# Substitutions in a minibinder against a DUF6545 protein

Target, a DUF6545 domain-containing protein from Amaricoccus sp.: MRLLQDLIRVPHHERTRPLNPESRALLVEIEAALSTSLIPATALEIRDAMLGLLSHYPTRAMSTSERASVARDWLTDLAAVPADIIAAACQEWRRRPNAFAPTPGHLLEPIGPVLAARRFQHRMASEWLAAQDRVANEDKRKDVGA

Starting binder, 68 residues: MSKEKKILRYLVDYQERFFYQVVTGFTPSIANASGPLKERFKKILKKAEKIYEANKKYFEGVEKELEK

Structure prediction before any mutation:
Amino acid sequence: MRLLQDLIRVPHHERTRPLNPESRALLVEIEAALSTSLIPATALEIRDAMLGLLSHYPTRAMSTSERASVARDWLTDLAAVPADIIAAACQEWRRRPNAFAPTPGHLLEPIGPVLAARRFQHRMASEWLAAQDRVANEDKRKDVGA
Amino acid sequence: MSKEKKILRYLVDYQERFFYQVVTGFTPSIANASGPLKERFKKILKKAEKIYEANKKYFEGVEKELEK
Repeated sequence: MRLLQDLIRVPHHERTRPLNPESRALLVEIEAALSTSLIPATALEIRDAMLGLLSHYPTRAMSTSERASVARDWLTDLAAVPADIIAAACQEWRRRPNAFAPTPGHLLEPIGPVLAARRFQHRMASEWLAAQDRVANEDKRKDVGA
Repeated sequence: MSKEKKILRYLVDYQERFFYQVVTGFTPSIANASGPLKERFKKILKKAEKIYEANKKYFEGVEKELEK
């Protein structure tokens, strides 16, 4: 079976061939859905994920300034990540038999490939749609040259 | 093979590649999504399947006409 990336890597010149109207409309829908799916989590969503996950683990005593610093690091390190990807990473961690709280890096390791794949799918859909639009515009210019 | 049959085969192959890219591209996104986002991705996949089946039926009809 071909890998996902091999199947998505349609040669650029083939992407300029017109899709039928229904397929093109679906490509518009795909691009929009992927674009929405890449909106980063809000600070509230990150904070709620952090507090929900860490509540399962014993924590060392921390000062108010240490707690604030840890919260800032979580917000900074997860700032670009969509909420559903964060939630999945948190769920995977809490299902491990180990009984220690993760650092942001422990979550970012499995997040990286998932986020990269979603970004790649969005880029491919966007580039395919842009190629469809370019062909349509070139056809309009040729019609003027009669 | 006739010129018309070669063009038909190319169009069938192109639509199959589009469908495969939609299906395989969305599998990781659906697996990692939840709630309304997951349902939106699933609806898009069902639309892709319907478009594929409709296109396949249409091309089969054109192929039969070319054989007459």

The binder's two helices lie against a mostly helical site, with nonpolar target residues L19, L26, L27, I30 and W128 bordered by polar ones such as E14, R17, N20 and E29. All structures and binding effects here are computed, not measured. Each candidate modifies the baseline, the best design so far. Residues are the binder's unless marked as the target's.

## Candidate 1

Is binding stronger or weaker with Y14R + F18M + Q21I + A48V?

Prediction: Much weaker. Y14 hydrogen-bonds to the backbone of target E14 and R17 and packs against target W128; arginine gives these up. M18 loses phenylalanine's contacts with target L19, S23 and L26. Although I21 and V48 add packing, the pose shifts, plausibly for want of the aromatic rings.

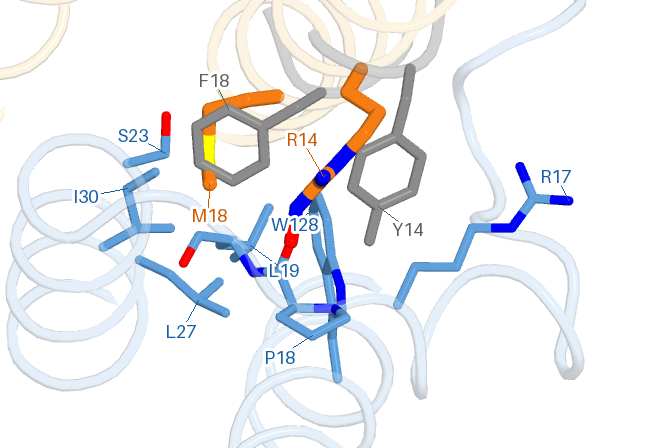
Y14R and F18M near target R17, L19 and W128, with old side chains gray, new ones orange and target residues blue. The close-ups each come from a single predicted structure, whose polar contacts are dashed; the discussion ignores those that don't recur across predictions.

## Candidate 2

What happens to binding when the binder carries F26V + N55G?

Prediction: It probably deteriorates. Valine falls short of target I30 and L34, which F26 covers, and glycine loses N55's hydrogen bond to target N20. Glycine may also loosen the second helix.

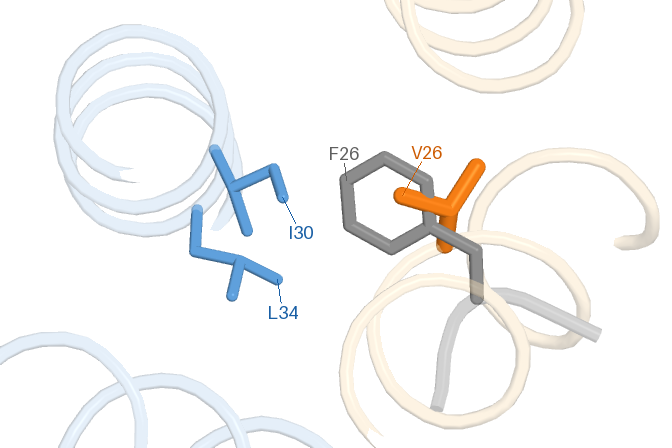
F26V beside target I30 and L34.

## Candidate 3

How does L37M + I51V affect binding strength?

Prediction: It is essentially unaffected. M37 keeps target S37 and reaches target D84, while V51 keeps target E22 but lets go of target L26. These conservative changes seem tolerated, and the baseline stays.

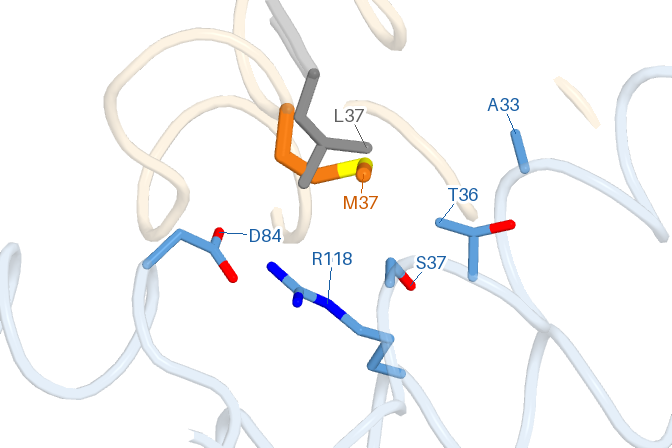
L37M near target S37 and D84.

## Candidate 4

Would swapping the baseline for Y14R + Q21E + F41Y + I51K improve our hit?

Prediction: No, a large setback. No reliable pose emerges, so the new contacts are unknown. Charges replace Y14 and Q21, which pack against target W128, and I51, which meets target L26. Burying charge there may be costly.

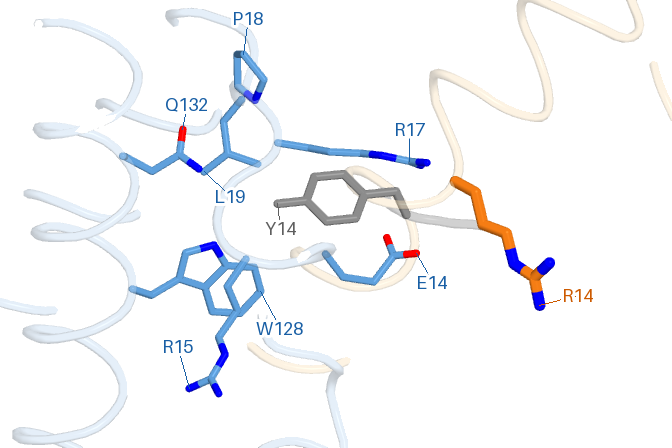
Y14R near target E14, R17 and W128.

## Candidate 5

What happens to binding in the R40N + F41Y + I44V + A48V variant?

Prediction: It likely drops sharply. In the baseline, R40 and F41 rest on target A33, and I44 on target I30. Shortening some side chains while enlarging others may spoil the second helix's fit, but the pose is too uncertain to tell.

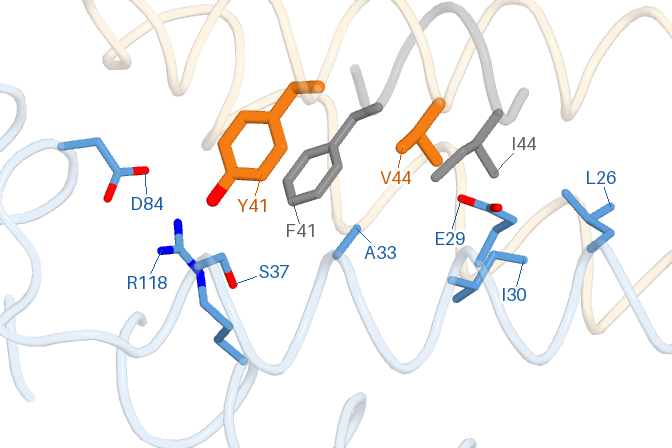
F41Y and I44V near target I30, A33 and S37.

## Candidate 6

Does Q21E + A48V improve binding?

Prediction: No, it makes binding much worse. E21 still touches target W128, and V48 presses on target L26, which alanine only grazes. K47 loses its packing on target E29. Charge beside tryptophan or crowding at position 48 could be responsible; the contacts change too little to settle it.

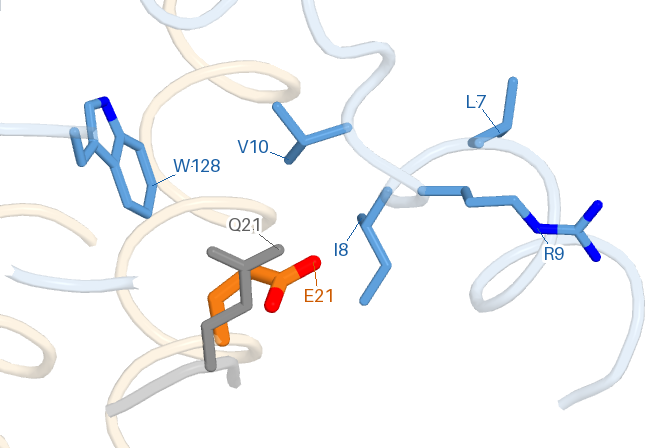
Q21E near target V10 and W128.

## Candidate 7

Stronger or weaker: how does V22Y + S34H bind?

Prediction: Weaker. Y22 extends beyond valine's partner, target I30, to target L27, A125 and W128, while H34 packs on target D84 and A88. K47 no longer packs on target E29. The added contacts do not explain the decline, though the bulk may strain the fit.

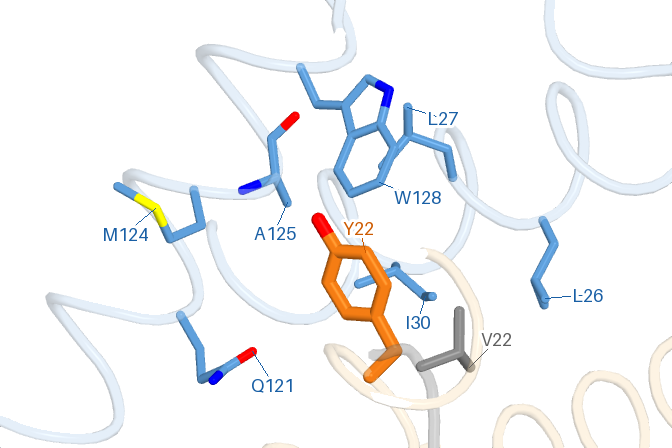
V22Y among target L27, I30, A125 and W128.

## Candidate 8

What becomes of binding when the binder carries N32E + I51T?

Prediction: It probably deteriorates badly, with no dependable pose. N32 originally meets target V114, and I51 target E22 and L26. A new charge and a more polar side chain may suit these partly nonpolar spots poorly.

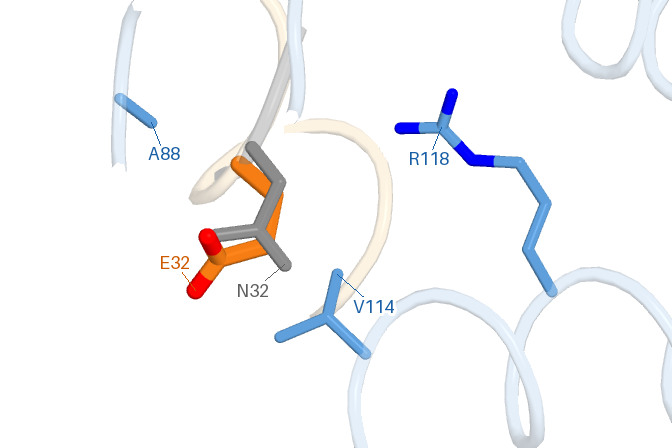
N32E near target A88, V114 and R118.

## Candidate 9

What is the impact of L11Q + Y20H on binding strength?

Prediction: It increases. Neither original residue holds a steady target contact; Q11 only brushes target R17, and H20 stays clear. F41 even loses target S37, so contacts leave the gain unexplained. Both substitutions enter the baseline.

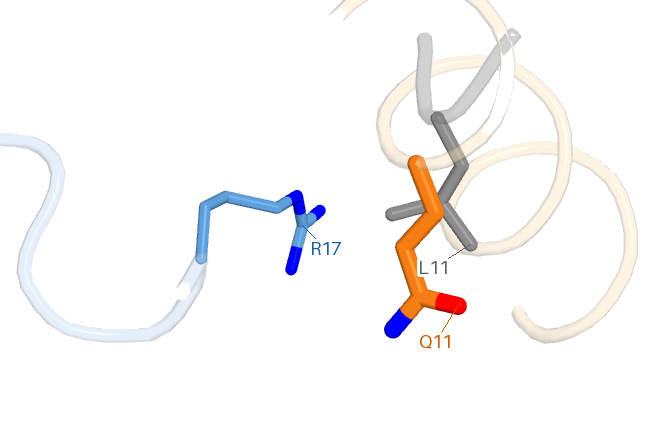
L11Q beside target R17.

## Candidate 10

Would N32M + A48M give us a better hit than the baseline?

Prediction: No, a major setback. M32 packs on target A88 and V114, where asparagine now makes only glancing contact, and M48 leans into target L26. Extra bulk at position 48 may again keep the helix from seating well.

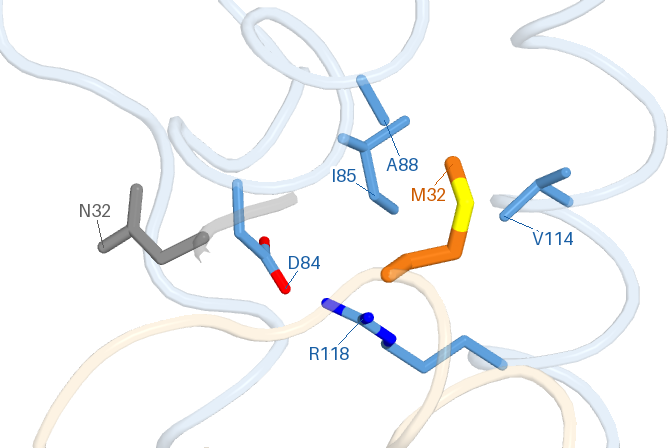
N32M near target A88 and V114, with the old binder overlaid on the new pose.

## Candidate 11

Which way does binding go with Y10D + F26L + N55A + F59Y?

Prediction: It likely stays put. D10 trades packing on target R17 for a backbone hydrogen bond. L26 meets only target L34, whereas this baseline's model has F26 spanning target I30 and W128. A55 loses hydrogen bonds to target N20 and S23, and Y59 makes no steady contact. A new bond from S29 to target R118 may compensate. The baseline stands.

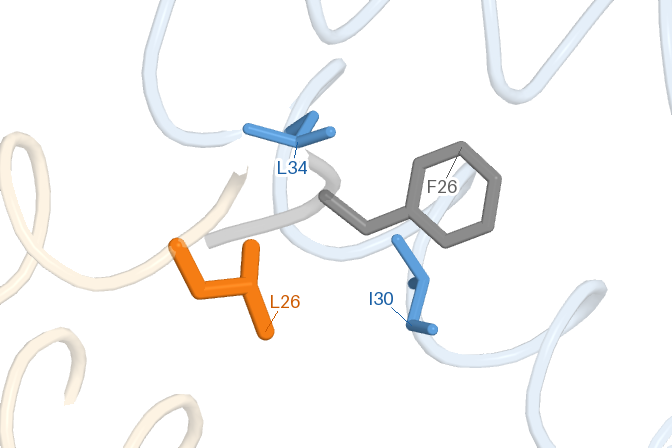
F26L near target I30 and L34, with the old binder overlaid on the new pose.

## Candidate 12

Does N32D + L37D improve binding?

Prediction: No, it makes binding worse. D37 still touches target S37 but brings negative charge close to target D84, which D32 also skims. Repulsion is a likely cause.

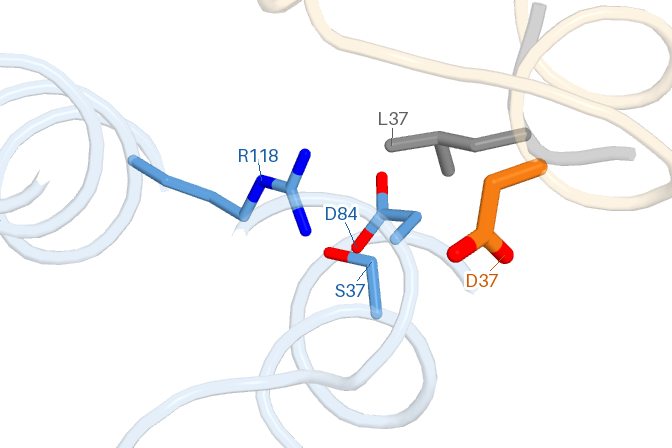
L37D near target S37 and D84.

## Candidate 13

Is the Q15E + F19Y variant a stronger or weaker binder?

Prediction: Stronger. E15 keeps glutamine's hydrogen bond to target S23 and adds packing and a backbone hydrogen bond at target N20. Carboxylates often pair well with backbone NH groups at the start of a helix, which may apply here. Position 19 stays out of steady contact, while Q11 now bonds to the backbone of target P18. Both substitutions carry forward.

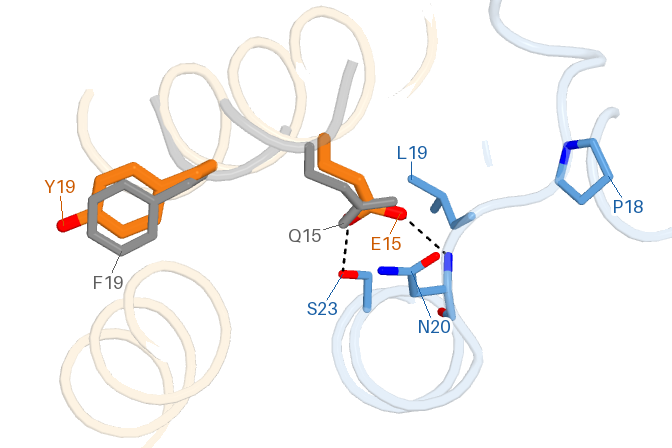
Q15E and F19Y near target P18, N20 and S23.

## Candidate 14

What happens to binding when the binder carries G25F + A48K?

Prediction: It probably deteriorates. F25 packs on target Q121 and M124 but loses glycine's backbone hydrogen bond to target Q121, and K48 pushes against target L26. Small residues may allow a closer approach at both positions.

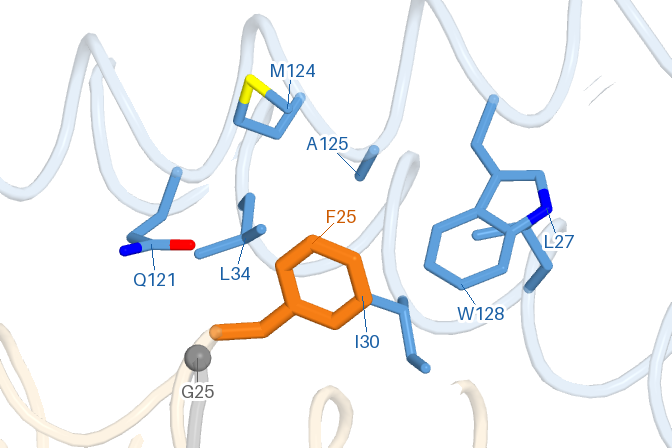
G25F near target Q121 and M124.

## Candidate 15

How does E15L + F26L + A48Y + I51Y affect binding strength?

Prediction: It decreases greatly, and no trustworthy pose remains. Leucine cannot make E15's side-chain hydrogen bonds, position 26 loses its ring beside target I30, and the tyrosines may crowd target L26. Their separate effects are unknown.

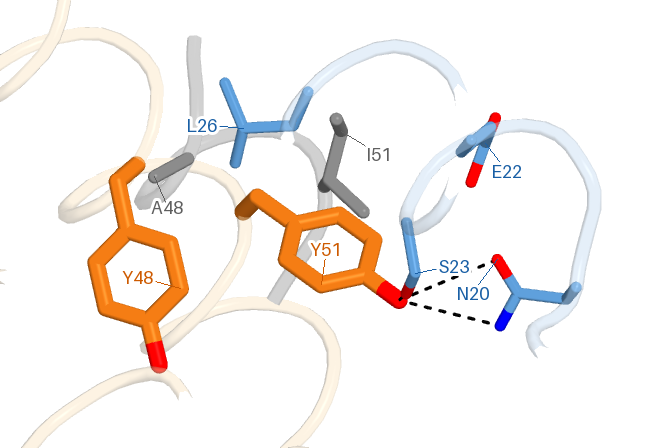
I51Y and A48Y near target E22, S23 and L26.

## Candidate 16

Would replacing the baseline with S29L + A33S + S34G + F59Y improve our hit?

Prediction: Yes, an improvement. L29 exchanges a hydrogen bond to target Q121 for packing on target L34 and R118. In the binder's loop, faint contacts become hydrogen bonds: S33 to target R118, and G34's backbone to target D84. N32 gains a backbone bond to target R118, while Y59 only brushes target N20. A better-seated loop may outweigh some packing lost by F26 and I44. All four substitutions join the baseline.

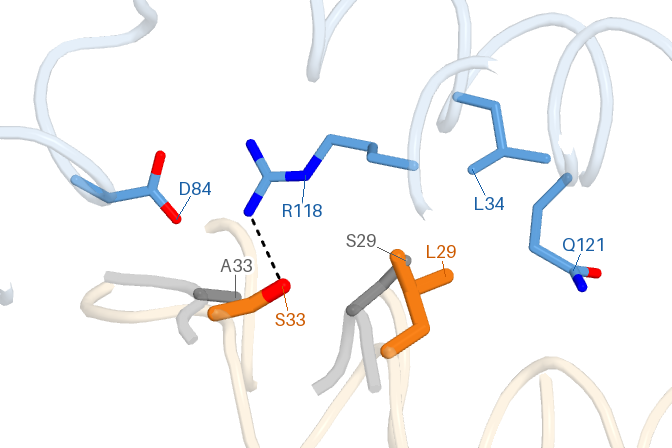
S29L and A33S near target L34, D84 and R118.

## Candidate 17

What happens to binding in the I7Y + Y14Q + F41N + K47N variant?

Prediction: It likely goes down, and the pose changes. Q14 keeps none of tyrosine's contacts, including hydrogen bonds to target W128 and Q132. N41 abandons packing on target A33, L34 and S37 to bond with target D84, and N47 reduces the salt bridge with target E29 to a hydrogen bond. Y7's new contact with target V10 apparently cannot compensate.

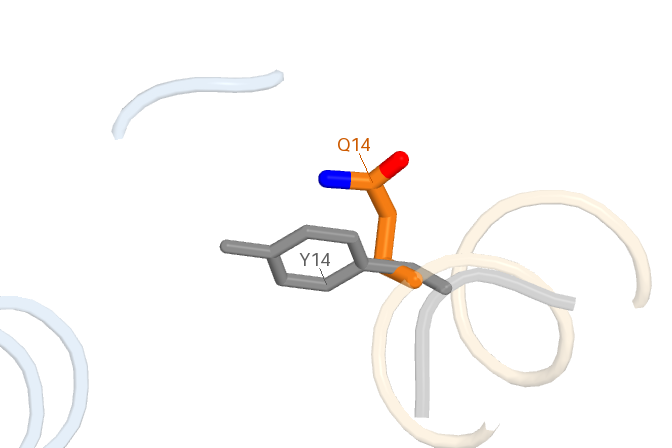
Y14Q, with the old binder overlaid on the new pose and no target residue close enough to draw.

## Candidate 18

Does Q21M + A54E improve binding?

Prediction: No, it is roughly neutral. Methionine packs on target W128 as glutamine does, and position 54 stays off the interface. Gains near target H12 and R17 may balance losses at target R118 and E29. The baseline stays.

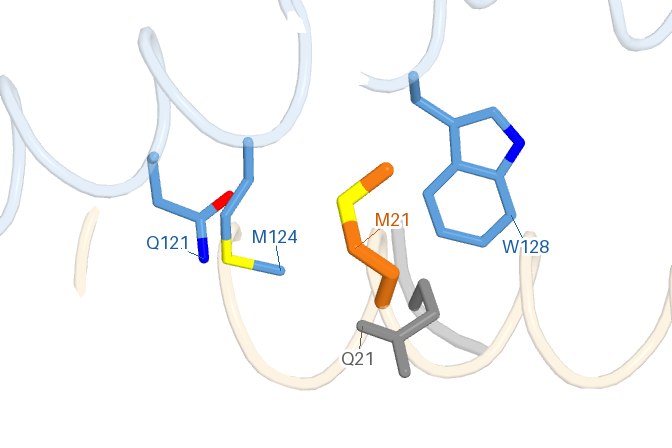
Q21M near target M124 and W128.

## The final design

Candidate 16 is the best overall, with a confident modelled interface and far better predicted binding than the start. It carries L11Q + Q15E + F19Y + Y20H + S29L + A33S + S34G + F59Y.

Final binder: MSKEKKILRYQVDYEERFYHQVVTGFTPLIANSGGPLKERFKKILKKAEKIYEANKKYYEGVEKELEK

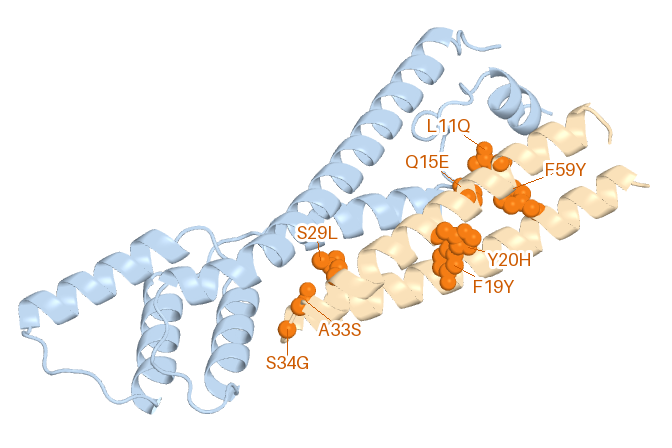
The final complex, target pale blue and binder pale orange, with side chains that differ from the start as orange spheres.

## What the predictions favor

Because substitutions come in groups, preferences at single positions are inferences. The predictions favor aromatic Y14 and F18 against target L19 and W128, with tyrosine also supplying hydrogen bonds. Nonpolar V22, F26, L29, F41 and I44 cover the target's I30 to L34 stretch, and I51 meets target L26. Leucine at 26 and valine at 51 appear tolerable, as does methionine at 21 or 37.

Around this core, the models favor well-placed polar partners: Q11 and E15 for the target's P18 to S23 segment, K47 for target E29, and a compact N32, S33, G34 turn for target R118 and D84.

Above all, avoid enlarging A48: every candidate that does so has weaker predicted binding. Also disfavored are replacing Y14 or N32, placing acids at 21 or near target D84, and adding bulky rings at 22 or 25, where more contact comes without better predicted binding.